User: The target is a DUF2299 domain-containing protein from Acidianus: MEEIDWDHYTKLLPTLEGTITEFVGRLTKAGIEKVSYDIFPFDIASVVVGFQWNGYRLSISLEDIKIIHGSIKIAFRLRVSVAKEVSLKKVYYSDQELQKDLTVKSIAEEVIQTNPKEILCVLMKGYNVLRDNFKDLPTIESKC

The starting nanobody is: EVQLVESGGGLVQAGGSLRLSCVASGIDARLYGTAWYRQPPGNERDWVATIRYRKTEYADSVKGRFTVSRDNAKNTLYLQMNSLEPEDTATYYCWDDFWQIWGQGTLVTVSS

A model of the two together, with the target as the first chain:
């Protein structure tokens, strides 16, 4: 595993945040609920977006983001995952909430090298994988 | 396949320290947008701390004494608790906002 170039990753952060915020906005405008995202600049550079749909938790992530030496390109793993809620555990002193035990399945995984300005298109690619597997997911704005 | 497992709870004297851990189990799981909550005996679950990319936040009652941190390579969330007080006695739960799940909890008892 190559060491993350934190100086260049820090310069990438504004682009990542702007792109994620735009993508999340498209999801919420289409009526998708419980959309969350995060950016992990610590030990492993990653971005994730997740949301709820018909009892499923759906996610699109860019994992292990690396700057390609001598290039403006970045490399990462696009992962698309699905989890179905399964309540299996009792939570002490909770208001009758049951602990979820999620069965998470990766339904797509692809190593990508691309220009940072194309990240929105990569997120759209991930959404389209979800739509292929969940035909009732709404169409969202596709401009990238 | 994704579970959150807290550990590190126990009995400690007032003024002491403990470090809690929350490990996501499952080979494809990563913790995202993680927080700590606590539930004192006979009371409601209260927010303690949240760690986020732009902002780490603490409840007023724990500021300066508790520190939340992450080790992403180990997929582990930590809560370092210093200068513990009897009022800190509770079951501590981790919460993953991304997967929207709770851990099973770990009991912390602070004796005078």

Where do they meet?

Advisor: Mainly on the target's strands, around D38, F40, V48 and R57, which the nanobody's CDR1 and CDR3 loops cover. CDR2 reaches the target's helical L13 and E17, while CDR3 and the framework meet its loop at L102. Numbering runs sequentially along each chain, not by an antibody scheme. All structures and binding outcomes here are computed, not measured.

User: What happens with G to S at position 33, F to L at 98 and I to V at 101?

Advisor: This candidate is a better predicted binder and becomes the incumbent, the design that subsequent changes build on. In CDR3, L98 keeps contact with target V48 and a backbone hydrogen bond to R57, giving up V49, G50 and S59. Binder V101 still meets target L102. CDR1 position 33 loses its bond to target D38, while binder D97 gains bonds to target S36 and R57. Smaller side chains may let CDR3 settle better, but no single change can be credited.

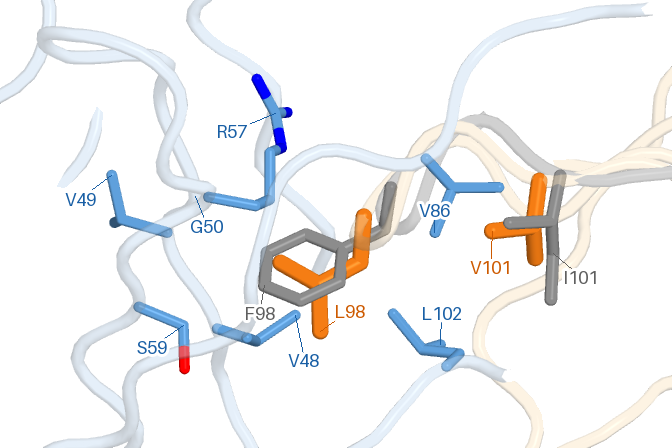
F to L at 98 and I to V at 101, old side chains gray and new orange, with target V48, R57 and L102 in blue. Here and below, any dashes link polar atoms that lie close in one sampled model; a bond that most other predictions lack is treated as absent in the text.

User: And R to T at position 30 with R to Y at 54?

Advisor: It is a much poorer predicted binder, with no reliable placement on the target. In the incumbent, CDR1's R30 bonds to target S46 and pairs with D64, while CDR2's R54 pairs with target E17. Neutral replacements cannot form those salt bridges, which may explain the drop.

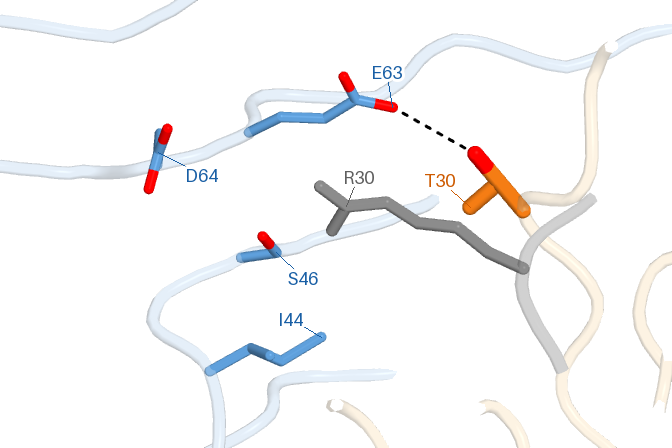
R to T at 30, with target S46, E63 and D64.

User: What about D to E at position 97, L to I at 98 and V to T at 101?

Advisor: The result is a far poorer predicted binder, and its position is uncertain. The original CDR3 residues bond to target S36 and R57 and rest against V48 and L102. A longer acid, branching nearer the backbone or added polarity could each upset that fit.

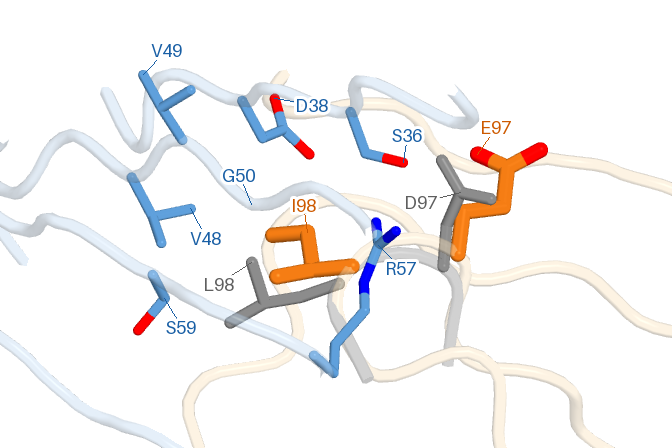
L to I at 98 and D to E at 97, overlaid on the incumbent's pose, with target S36, V48 and R57.

User: T to K at position 34 and Q to E at 100?

Advisor: This one is a poorer predicted binder. Binder K34 leans on target D38, which threonine only grazes, and binder E100 adds salt bridges to target K34 and R57. However, E100 also lies near the target's acidic E85, and binder D97 loses a hydrogen bond to target S36. Those costs may outweigh the new attractions.

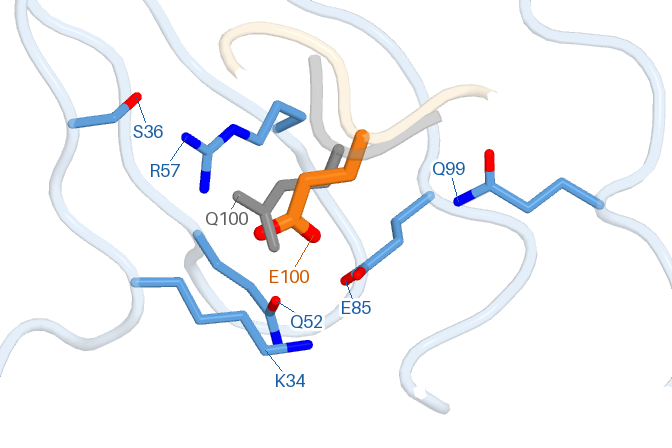
Q to E at 100, with target K34, R57 and E85.

User: How do R to E at position 30 and R to Q at 54 fare?

Advisor: They make a much poorer predicted binder that finds no dependable pose. Glutamine cannot replace the salt bridge to target E17, and glutamate at 30 would probably repel target D64, which arginine attracts.

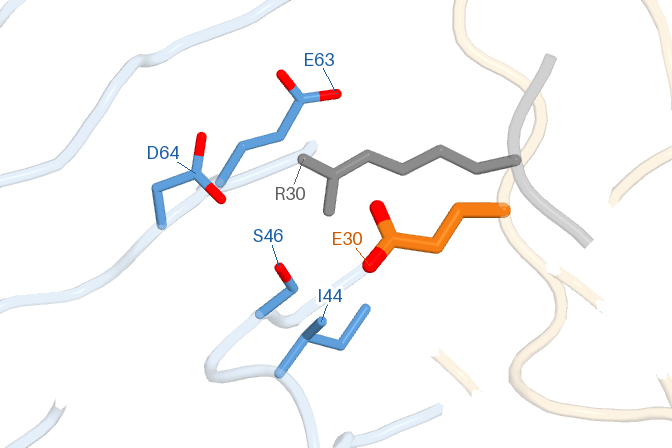
R to E at 30, overlaid on the incumbent's pose, with target E63 and D64.

User: R to Q at position 30 with Y to I at 53?

Advisor: That is a far poorer predicted binder, with no clear docking. Besides removing R30's charge, it takes away the CDR2 ring lying against target L13, I39 and P41. Isoleucine is hydrophobic but may be too short to span that patch.

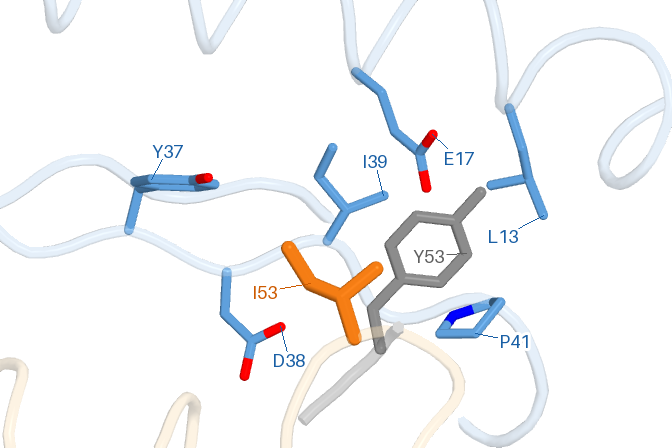
Y to I at 53, with target L13, I39 and P41.

User: What of Y to L at position 32 and Y to N at 53?

Advisor: The candidate is a much poorer predicted binder and cannot be placed confidently. The incumbent's Y32 covers target F40 and V48, and its Y53 covers the patch around target I39. Losing both rings plausibly sacrifices too much nonpolar contact.

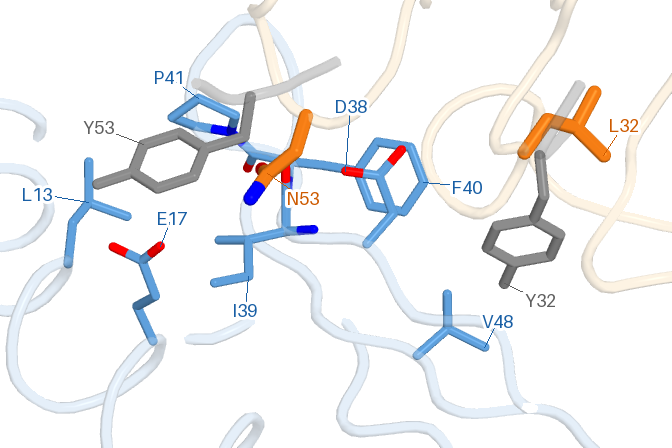
Y to N at 53 and Y to L at 32, overlaid on the incumbent's pose, with target I39, F40 and V48.

User: Y to V at position 53 and W to R at 99?

Advisor: Together they give a far poorer predicted binder, with an unresolved pose. CDR3's W99 spreads across target R57, S59, S81, A83, L102 and V104. Arginine would bring positive charge beside R57 and a partly oily surface, though shrinking binder Y53 may matter too.

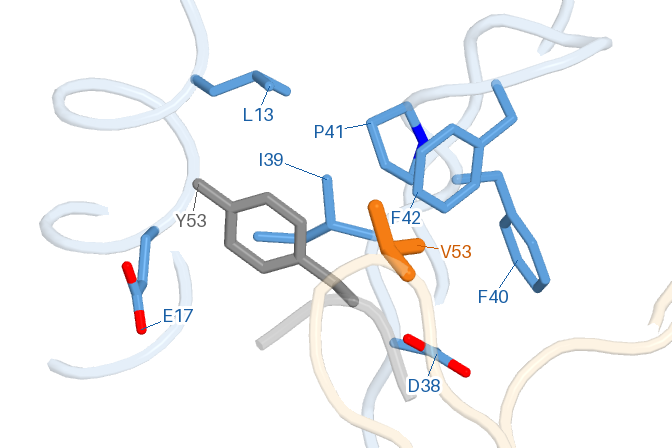
Y to V at 53, overlaid on the incumbent's pose, with target L13, I39 and P41.

User: How about R to G at position 30, Y to S at 32 and L to F at 98?

Advisor: It is a much poorer predicted binder, lacking a trustworthy placement. The side chains that meet target S46, D64 and F40 are stripped back, and bulk returns beside target V48. The starting nanobody docks with F98, so that residue alone seems an unlikely explanation.

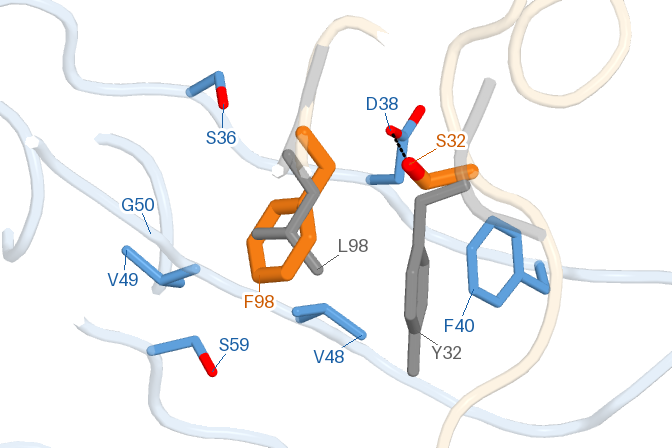
L to F at 98 and Y to S at 32, with target F40, V48 and G50.

User: R to Q at position 30, L to Y at 31 and R to Y at 54?

Advisor: This is a poorer predicted binder, and its pose shifts. Binder Q30 touches target E63, position 31 remains marginal, and Y54 has no lasting partner. The salt bridges to target D64 and E17 disappear, and binder Y53 leaves target L13 and P41. The arginines appear helpful, although the modelled complex can form without them.

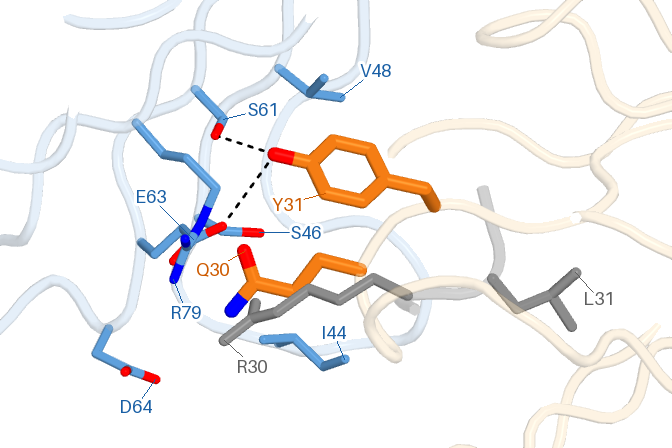
R to Q at 30 and L to Y at 31, with target V48, E63 and D64.

User: And G to Y at position 26 with Y to S at 32?

Advisor: The pair yields a better predicted binder, which becomes the incumbent. Position 26 makes no stable target contact either way, and binder S32 only brushes target Y37, D38, F40 and V48, where tyrosine rests firmly on the last two. Binder R30 trades target S46 for I44, and framework N72 loses contacts with target D43. These contacts do not explain the gain.

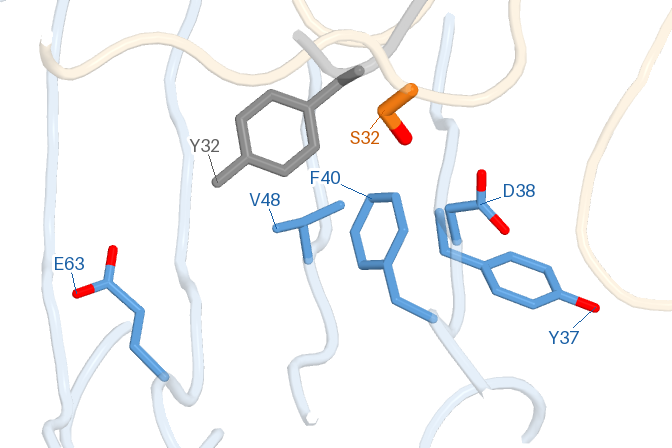
Y to S at 32, with target Y37, D38, F40 and V48.

User: Y to G at position 26, S to Y at 32 and R to M at 54?

Advisor: That makes a far poorer predicted binder. Binder Y32 again covers target F40 and V48. Binder M54 gives up the salt bridge to target E17 and meets P41, which binder Y53 leaves, while binder V2 loses packing against target L102. The drop is larger than the two reversals alone would suggest, pointing to a cost for replacing R54.

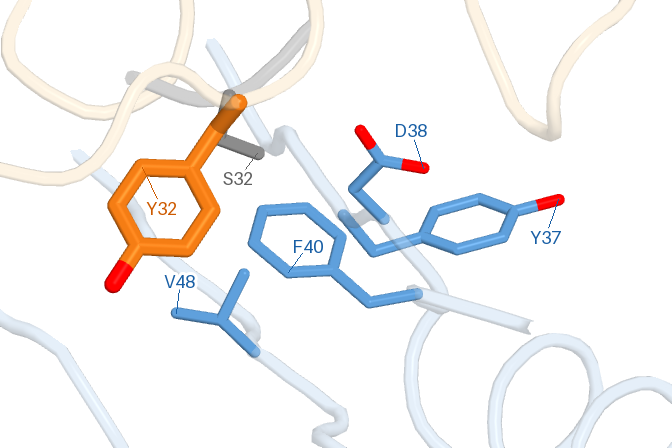
S to Y at 32, with target D38, F40 and V48.

User: What about R to L at position 30 and S to D at 33?

Advisor: This candidate is a much poorer predicted binder, with no convincing pose. The incumbent's R30 lies against target I44, and its S33 now hydrogen-bonds to target Y37's backbone and to D38. Aspartate beside D38 would probably be repelled, but the two changes cannot be separated.

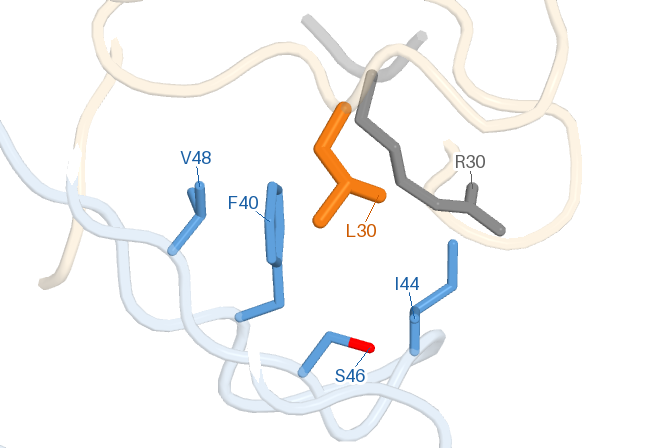
R to L at 30, with target F40, I44 and S46.

User: R to A at position 52, L to D at 98 and Q to W at 100?

Advisor: A far poorer predicted binder results, and its placement is unclear. Binder R52 only skims target Y37 and D38, so CDR3 seems the likelier cause. Aspartate would put charge against the target's nonpolar V48, and tryptophan may crowd target K34 and R57, where glutamine fits.

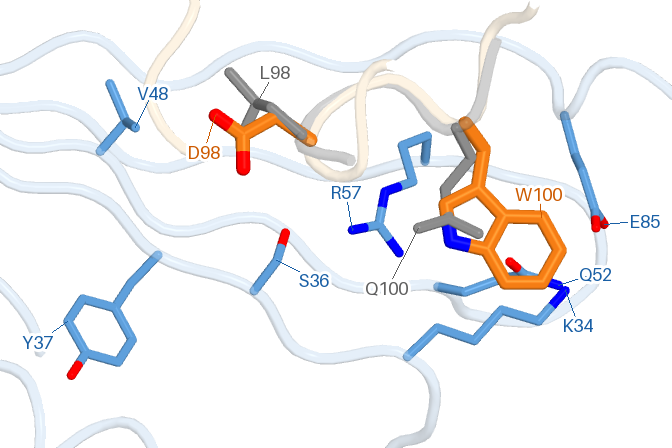
L to D at 98 and Q to W at 100, overlaid on the incumbent's pose, with target K34, V48 and R57.

User: L to H at position 31, S to N at 32 and Y to G at 53?

Advisor: It is a poorer predicted binder. Position 31 still grazes target F40, while position 32 loses its light contacts. Binder G53 keeps the backbone bond to target D38 but has no ring to cover E17, I39 and P41. Binder R54 exchanges target E17 for P41, and binder R30 regains its salt bridge to target D64, apparently without making up the loss.

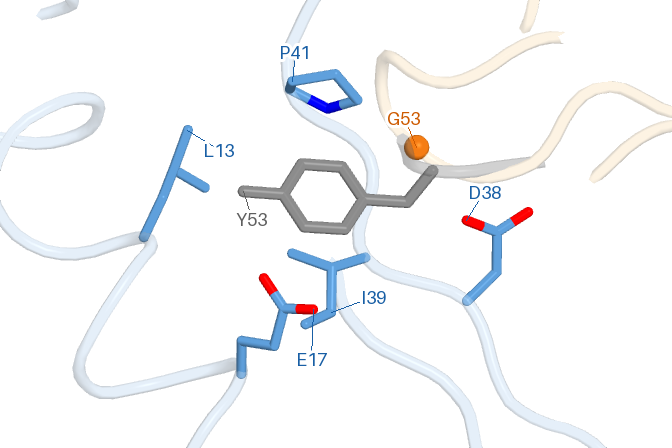
Y to G at 53, with target E17, D38, I39 and P41.

User: Which design comes out best overall?

Advisor: The incumbent carrying Y26, S32, S33, L98 and V101. It is a far better predicted binder than the start, with moderate confidence in its modelled interface.

Its sequence is: EVQLVESGGGLVQAGGSLRLSCVASYIDARLSSTAWYRQPPGNERDWVATIRYRKTEYADSVKGRFTVSRDNAKNTLYLQMNSLEPEDTATYYCWDDLWQVWGQGTLVTVSS

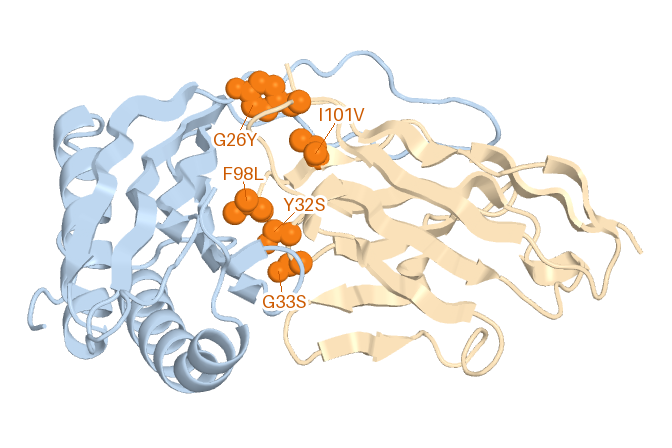
The whole final complex, target pale blue and binder pale orange, with side chains that differ from the start as orange spheres.

User: What does this target want from a binder?

Advisor: The predictions favor a CDR3 with a short hydrogen-bonding aspartate at 97 by target S36, leucine at 98 on target V48, a broad tryptophan at 99 between target R57 and V104, neutral glutamine at 100, and a small hydrophobe at 101 on target L102. In CDR2, they favor an aromatic ring at 53 over target I39 and P41, and a positive charge at 54 facing target E17. In CDR1, they favor arginine at 30 and small serines at 32 and 33, while Y26 has no evident interface role. Framework V2 and R70 add contacts with target L102 and D38, respectively.

They disfavor acids at binder positions 30, 33, 98 and 100, removing the rings at 53 and 99, and neutralizing R54. Because the changes come in groups, each single-position preference is an inference.